# Side-chain swaps in a minibinder against an ester cyclase

The starting design is an 82-residue minibinder that lays two helices against an ester cyclase from Actinomycetes. Every structure and outcome here reflects a computer model's reading of the interface, not a laboratory measurement.

Target sequence: MGLDNKTAARRVLEEVFPANDQEALRDLVSDQFVNHEAPEGTPPGLQGITMFMDILNRAFSDQHWEIHDVIAEGDKVVIRCTHSGVHTGEYFGLPASGRRFAYKQMHILRMADGKGAEHWAVRDDATLMRQLTA

Starting design: MSELEYALPYLKFAFNYNKNIIKSVKESGSLKEREALINIFEQLAKDFKEVAKHFKGDDEKELKELEKKSREIVKELKKVAQ

Predicted complex (target, then binder):
């Protein structure tokens, strides 16, 4: 149970997001997914995280999430990682800069029935912004 | 989902994403970071105006309000950027 949850959470960032693999995402994330970090206006559930994954893949190429820690307790998985890539498309209004980026993230996922059901995170967006505008 | 229907949630997401980092950029951001936010909100204002033409009722009103808010943010950031 805990090992399967760690593996599922790791796959979302290591494999699914970099590939923009919407079918695999559907297998790993609940239709009723709750993202507490989603800005107002984000579609609810699986649709919202699918949209965010697509936004990232349109904005960035050569994406990678380097996993540093995966810690599980009960129904929660914590991931510490670095998200990197190249800014080759528009990112929330910021035109492509061609710059390479790398910034830190922390994620907490609540798992239910082998799928991600809830999400909290802190992302170092200030570092990302600084890197893309340098 | 049609490109237009998808545009509404994308623009709202983009607005709120960038709004959430305004404080950080105003307090500790470089001039380049402030100029980038100005350009972002200028483009968002234009996009909200254009997309609003294709909606009616509450969605149209919300998009026009977001256009106004985007222009207000630009004015505020330009004062700080000087």
């Amino acid at each position: 149970m805990g090992l399967d949850n760690k593996t599922a959470a790791r796959r979302v960032l290591e494999e699914v997001f970099p590939a923009n693999d919407q079918e695999a995402l559907r297998d790993l994330v609940s239709d009723q997914f709750v993202n507490h970090e989603a800005p107002e206006g984000t579609p609810p559930g699986l649709q919202g995280i699918t949209m965010f994954m697509d936004i990232l893949n349109r904005a960035f190429s050569d994406q990678h999430w380097e996993i540093h820690d995966v810690i599980a307790e009960g129904d929660k998985v914590v991931i510490r990682c670095t998200h990197s890539g190249v800014h080759t498309g528009e990112y929330f209004g910021l035109p492509a800069s061609g710059r390479r980026f790398a910034y830190k993230q922390m994620h907490i996922l609540r798992m239910a029935d082998g799928k991600g059901a809830e999400h909290w995170a802190v992302r170092d967006d200030a570092t990302l912004m600084r890197q893309l505008t340098a | 989902m049609s490109e237009l229907e998808y545009a509404l949630p994308y623009l709202k997401f983009a607005f709120n994403y960038n709004k959430n980092i305004i404080k950080s950029v105003k307090e500790s951001g470089s001039l380049k970071e402030r100029e980038a936010l100005i350009n972002i909100f200028e483009q968002l204002a234009k996009d909200f105006k254009e997309v609003a033409k294709h909606f009616k009722g509450d969605d149209e009103k919300e998009l026009k309000e977001l256009e106004k808010k985007s222009r207000e943010i630009v004015k505020e950031l330009k004062k700080v950027a000087q």

The binder's first helix supplies most of the interface. Its Phe13 lies among target Pro39, Met51, Phe52, Ile55 and Phe92, while its Tyr17 hydrogen-bonds to target Tyr91 and Asp125. From the second helix, Glu33 meets target Arg130, Leu37 meets target Met129, and Ile40 covers target Gly93 and Leu94.

All swaps are in the binder. Each variant is built on and compared with the working design, meaning the best so far.

## Where the two helices meet the target

What does A36L do in the second helix?

Prediction: Binding is expected to diminish sharply. Binder Ala36 only grazes target Leu94, Met129 and Thr133, and with leucine the binder cannot be placed reliably. The gap may be too tight for the branched side chain.

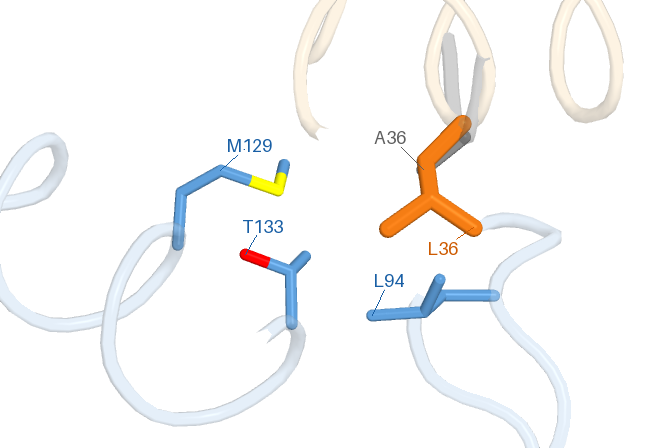
A36L beside target Leu94, Met129 and Thr133, with the old side chain gray, the new one orange and target residues blue. These views use one predicted model apiece and draw its polar contacts as dashes; the discussion ignores those that don't recur across predictions.

How does A14Y fare in the first helix?

Prediction: This is a far poorer predicted binder. The methyl group of binder Ala14 rests against target Phe92. The variant has no dependable modelled complex, but a ring in so close a spot plausibly forces the helix away.

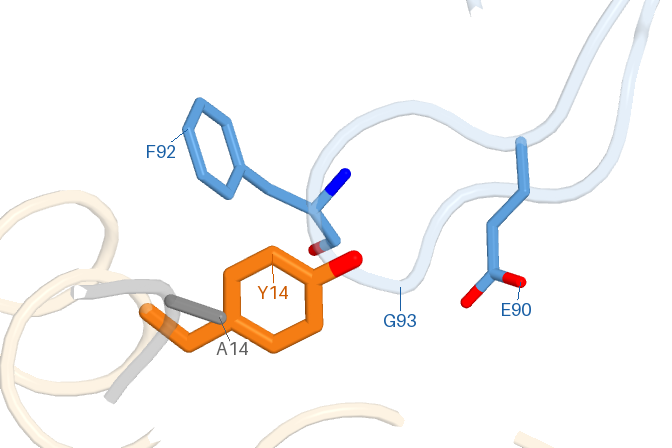
A14Y with target Glu90, Phe92 and Gly93.

What happens when Y17E, K32R and E33D come together?

Prediction: The combination is computed to be unfavorable. Beforehand, binder Tyr17 engages target Tyr91, Phe92 and Asp125, binder Lys32 skims target Thr133 and Ala134, and binder Glu33 meets target Arg130. The new arrangement is uncertain. Trading a ring for a negative charge near target Asp125 could be costly, though no swap is isolated.

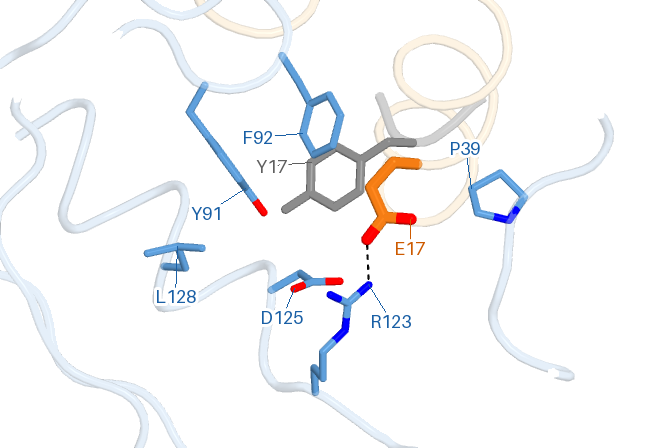
Y17E among target Pro39, Tyr91, Phe92, Arg123, Asp125 and Leu128.

What about an aromatic ring in the second helix, with A36F?

Prediction: Modelled affinity is lower. Alanine's light touch on target Leu94, Met129 and Thr133 gives way to an unresolved interface. Crowding is again plausible, although phenylalanine costs less than leucine, so size cannot be the whole explanation.

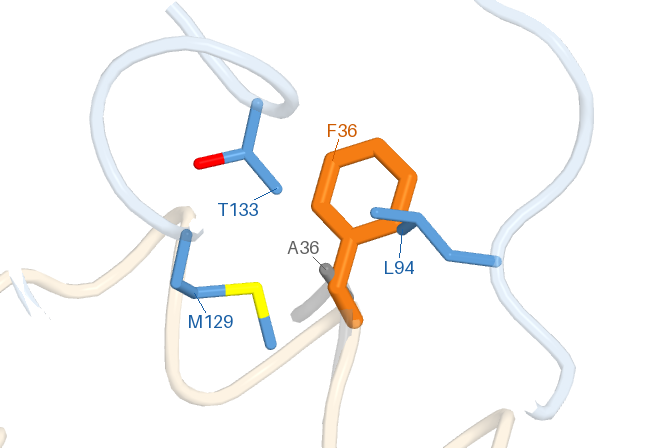
A36F near target Leu94, Met129 and Thr133.

How does the first helix take Y6F, Y10N and S24T?

Prediction: Together they make a poorer predicted binder. In the working design, Tyr6 leans on target Met51, Tyr10 on target Ile55, and Ser24 just reaches target Ala126. The variant gives no trustworthy placement. Losing the ring of binder Tyr10 is the largest chemical change, but its share of the loss is unknown.

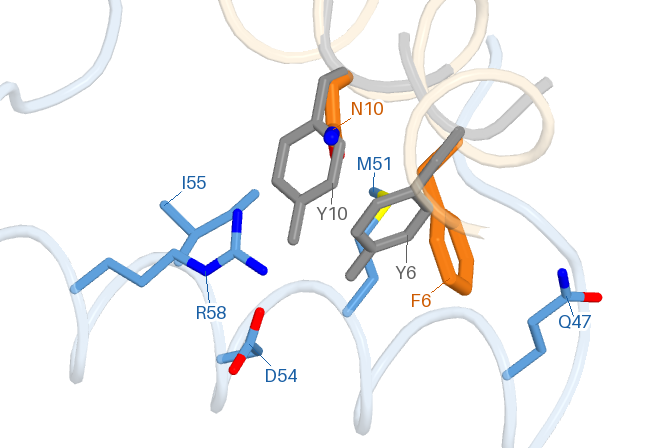
Y10N and Y6F with target Gln47, Met51, Asp54, Ile55 and Arg58.

What does a larger ring do in Y10W?

Prediction: The swap is predicted to diminish binding. Binder Tyr10 lies against target Ile55, whereas the tryptophan variant settles into no clear position. Aromatic character alone seems insufficient, and tyrosine's shape or hydroxyl may matter.

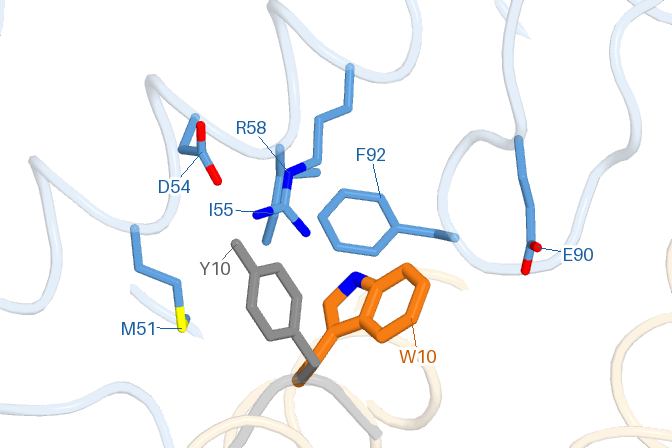
Y10W with target Met51, Asp54, Ile55, Arg58, Glu90 and Phe92.

## Along the first helix

What follows from L8Y?

Prediction: Computed affinity is higher, and this variant becomes the working design. Neither leucine nor tyrosine holds a lasting contact with the target. Elsewhere, binder Tyr10 gains contact with target Glu90, while binder Pro9 leaves target Pro43, binder Phe13 leaves target Met51, and binder Tyr17 loses its hydrogen bond to target Tyr91. The helix may sit differently, but the contacts do not clearly explain the gain.

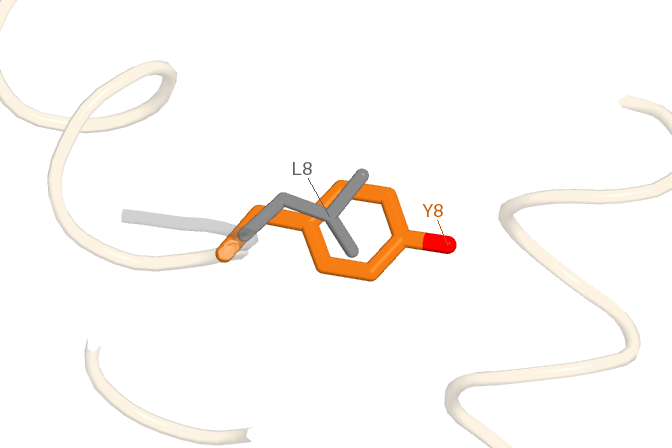
L8Y, with no target residue near enough to draw.

With L8Y in place, how does A14Y fare?

Prediction: It is again computed to be strongly unfavorable. Binder Ala14 still sits against target Phe92, and tyrosine again leaves the complex ill defined. The repeat suggests a shortage of room that L8Y does not relieve.

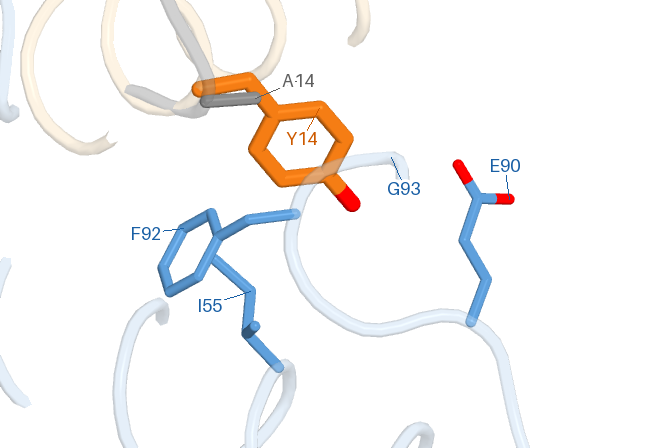
A14Y with target Ile55, Glu90, Phe92 and Gly93.

What if Y10M trades a ring for a flexible chain?

Prediction: Modelled affinity is much lower. Binder Tyr10 now contacts target Ile55, Glu90 and Phe92, hydrogen-bonding to that glutamate and to the phenylalanine's backbone. Methionine reaches only target Met51 and Ile55. Binder Phe13 regains target Met51 and binder Tyr17 its bond to target Tyr91, while binder Pro9 loses target Met51. The penalty probably reflects the lost hold on the target's Glu90–Phe92 loop.

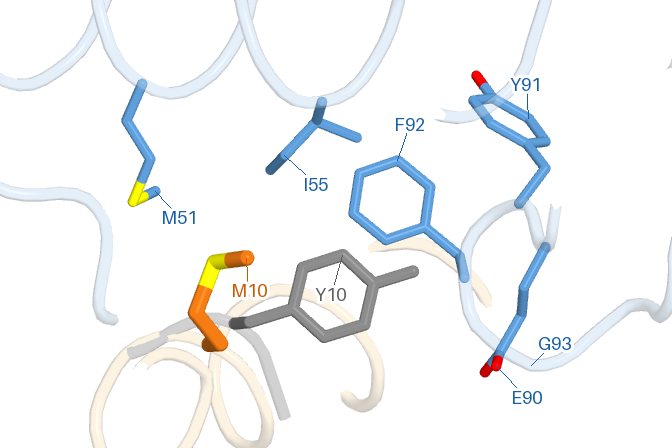
Y10M with target Met51, Ile55 and Glu90 through Gly93.

And what does methionine do in F13M?

Prediction: The result is a far better predicted binder, and F13M joins L8Y in the working design. Phenylalanine touches target Pro39, Thr42, Phe52, Ile55 and Phe92. Methionine gives up target Phe52, keeps the others and adds target Gly41 and Met51. Binder Glu33 also picks up target Met129. A flexible nonpolar chain may follow this uneven pocket more closely than a rigid ring can.

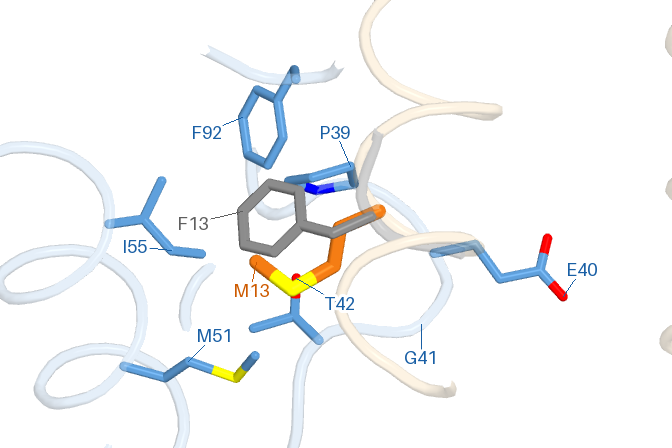
F13M among target Pro39 through Thr42, Met51, Ile55 and Phe92.

## Beside the target's C-terminal helix

How does A36L behave on this working design?

Prediction: It is expected to diminish binding. Where alanine brushes target Leu94, Met129 and Thr133, leucine presses against target Leu94. Binder Lys32 gains a hydrogen bond to the backbone of target Thr133, but binder Glu33 loses target Met129 and Arg130. The extra bulk may lever a neighboring stretch of helix off the surface.

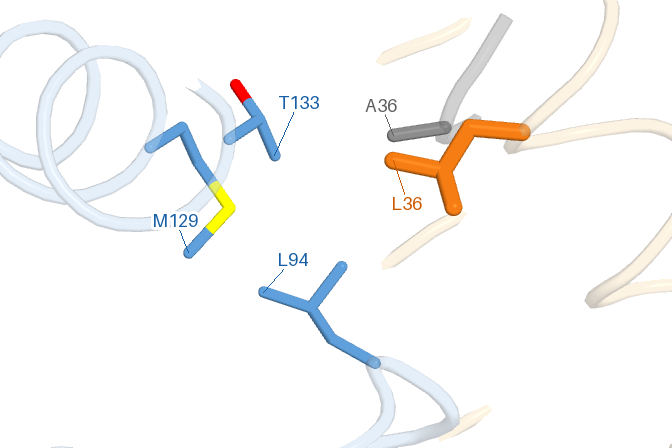
A36L with target Leu94, Met129 and Thr133.

What comes of removing a hydroxyl with S28A?

Prediction: Computed affinity is about the same, and the swap is not kept. Binder Ser28 has no persistent target partner, and alanine only skims target Arg130, so there seems little to gain or lose.

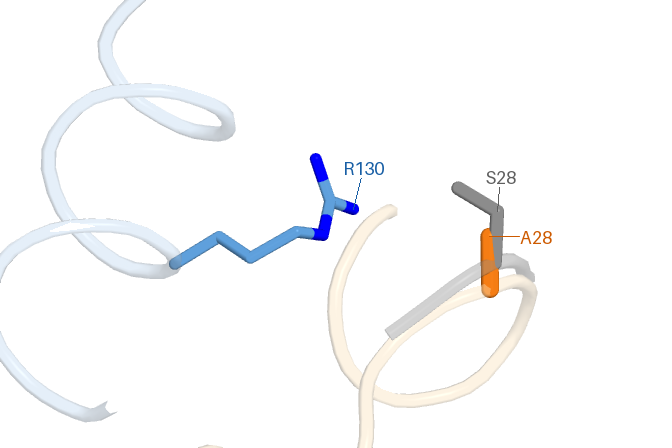
S28A near target Arg130.

## Facing the target's loops

What is the effect of A14L?

Prediction: Expected affinity is far lower. Leucine contacts target Phe92 just as alanine does, so the contacts alone do not explain the drop. Taken with the tyrosine variants, it suggests that binder position 14 needs a small side chain.

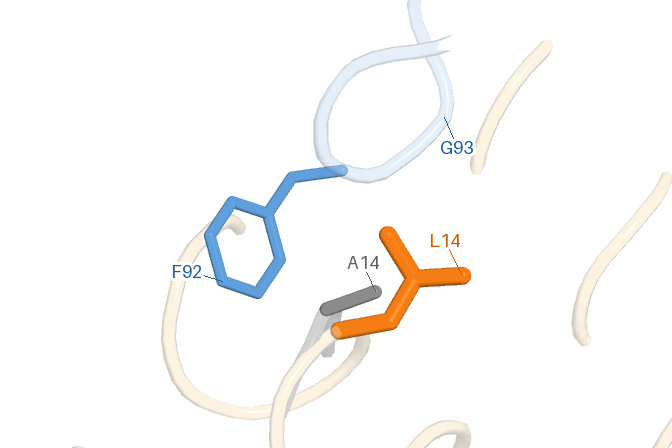
A14L beside target Phe92 and Gly93.

How does N16H compare?

Prediction: It is computed to be roughly neutral, and asparagine stays. Binder Asn16 rests on target Glu40 and hydrogen-bonds to its backbone, while histidine keeps the contact without the bond. That bond may be worth little, perhaps because water can replace it.

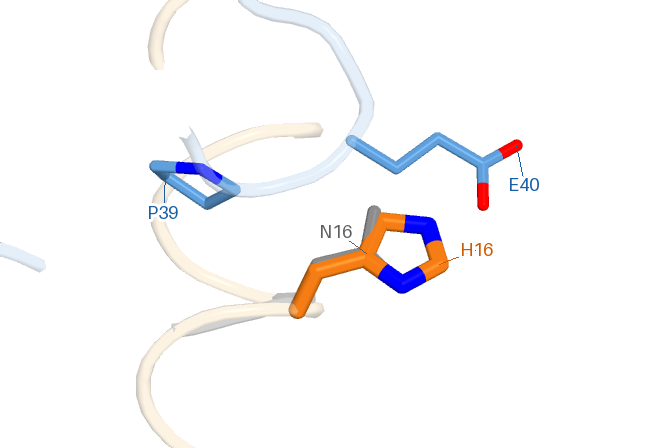
N16H with target Pro39 and Glu40.

What happens when Y17F removes the ring's hydroxyl?

Prediction: This is a comparable predicted binder, so tyrosine remains. Phenylalanine loses the hydrogen bond to target Asp125 but still nestles against target Tyr91, Phe92 and Asp125. The ring appears to do most of the work.

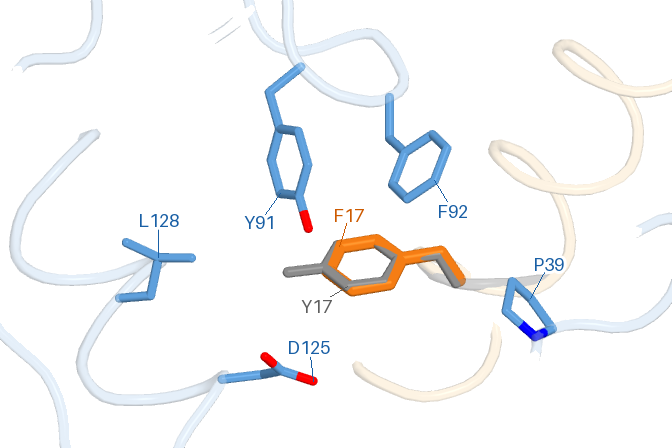
Y17F among target Pro39, Tyr91, Phe92, Asp125 and Leu128.

What do M13Q, Y17F and A36T do jointly?

Prediction: They are predicted to diminish binding. Binder Gln13 hydrogen-bonds to target Thr42 but lacks methionine's contacts with target Met51 and Ile55. Binder Phe17 adds target Met129, which binder Glu33 and Leu37 both lose, and binder Thr36 settles against target Thr133. Binder Lys32 bonds to that target threonine's backbone but nears the like charge of target Arg99. Since Y17F alone is neutral, a polar group in the pocket or bulk at binder position 36 is the likelier cause.

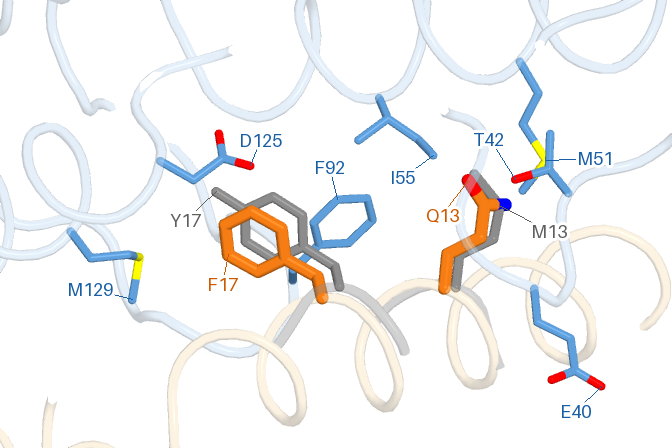
M13Q and Y17F with target Glu40, Thr42, Met51, Ile55, Phe92, Asp125 and Met129.

## Around target Met51 and Asp125

What results from P9Y, I21L and R34L?

Prediction: The set is predicted to boost binding, and all three enter the working design. Binder Tyr9 keeps proline's contacts with target Pro43 and Met51, binder Leu21 keeps isoleucine's with target Asp125, and binder position 34 still has no regular target partner. Binder Met1 gains target Gln47 and Met51, while binder Met13 loses target Gly41. Removing proline, which cannot donate a backbone hydrogen bond, may steady the helix, but no single swap can be credited.

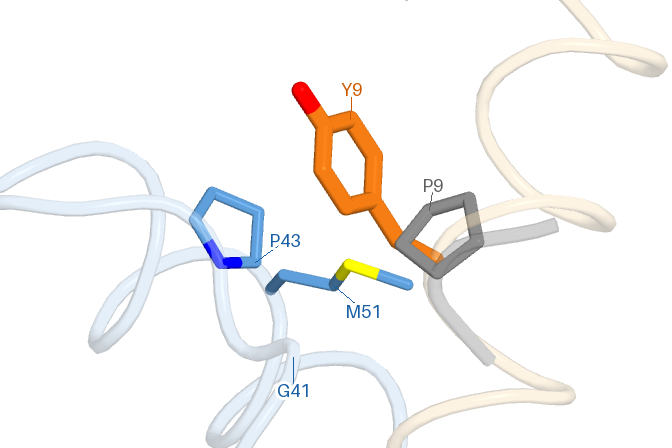
P9Y with target Gly41, Pro43 and Met51.

How does Y6W fare near the start of the first helix?

Prediction: Modelled affinity is essentially unchanged, and tyrosine is retained. Both rings lie against target Met51 and Arg58. Tryptophan drops the hydrogen bond to target Asp54 and adds contact with target Ile55, possibly an even trade.

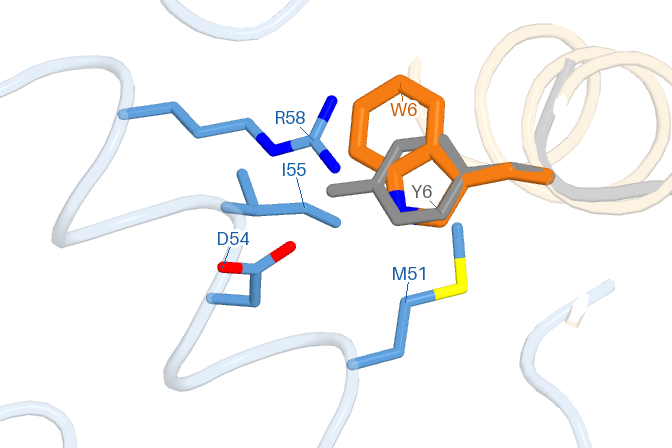
Y6W with target Met51, Asp54, Ile55 and Arg58.

What about combining Y9F, Y17F and L37M?

Prediction: The combination is computed to be about neutral and is not carried forward. Binder Phe9 preserves the contacts with target Pro43 and Met51. Binder Phe17 keeps its neighbors and adds target Met129, while binder Met37 and Glu33 are out of steady contact with that residue. Gains and losses may cancel.

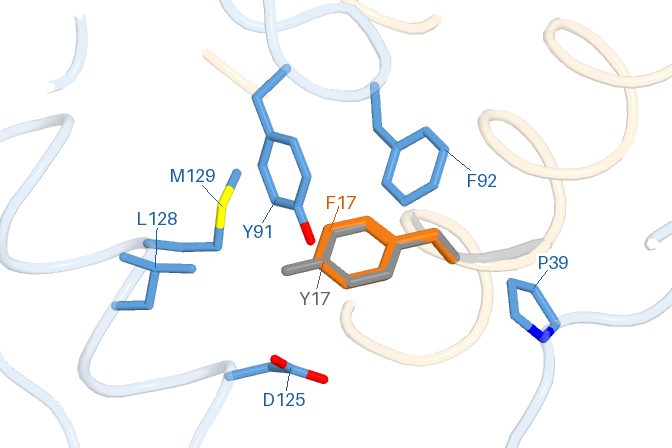
Y17F with target Pro39, Tyr91, Phe92, Asp125, Leu128 and Met129.

## The whole interface

The best design overall carries L8Y, P9Y, F13M, I21L and R34L. It is a far better predicted binder than the start, and its interface is modelled with confidence.

Final design: MSELEYAYYYLKMAFNYNKNLIKSVKESGSLKELEALINIFEQLAKDFKEVAKHFKGDDEKELKELEKKSREIVKELKKVAQ

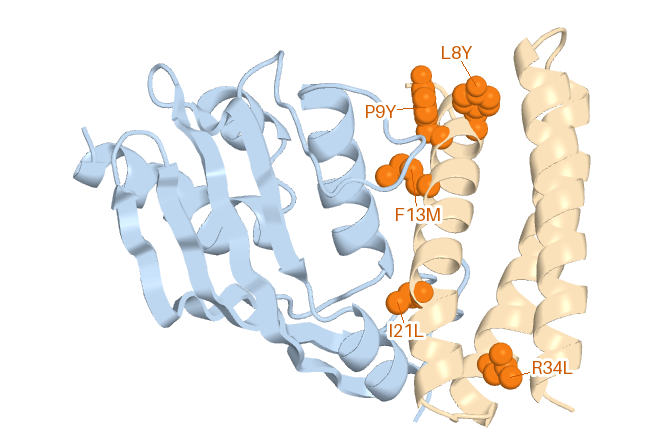
The final complex, with the target pale blue, the binder pale orange and side chains that differ from the start as orange spheres.

The predictions favor a binder whose first helix fits closely around target Phe92. At binder position 13 they prefer flexible, nonpolar methionine, reaching from target Pro39 to target Met51 and Ile55. At binder position 10 they prefer tyrosine, which can hydrogen-bond to target Glu90 and the backbone of target Phe92. Binder position 17 suits an aromatic ring, with or without a hydroxyl.

Around this core, binder Asn18 also bonds to the backbone of target Phe92, binder Glu33 forms a salt bridge with target Arg130, and binder Val25, Leu37 and Ile40 cover nonpolar surface at target Met129 and Leu94, though none is varied alone. Binder positions 6, 16 and 28 tolerate the swaps tried. Binder Tyr8 is favored without a steady target contact, and binder Tyr9, Leu21 and Leu34 are favored as a group.

The predictions argue against enlarging binder Ala14 or Ala36 and against replacing binder Tyr10. More tentatively, because the evidence comes from combined swaps, they disfavor a polar side chain at binder position 13 and a negative charge at binder position 17.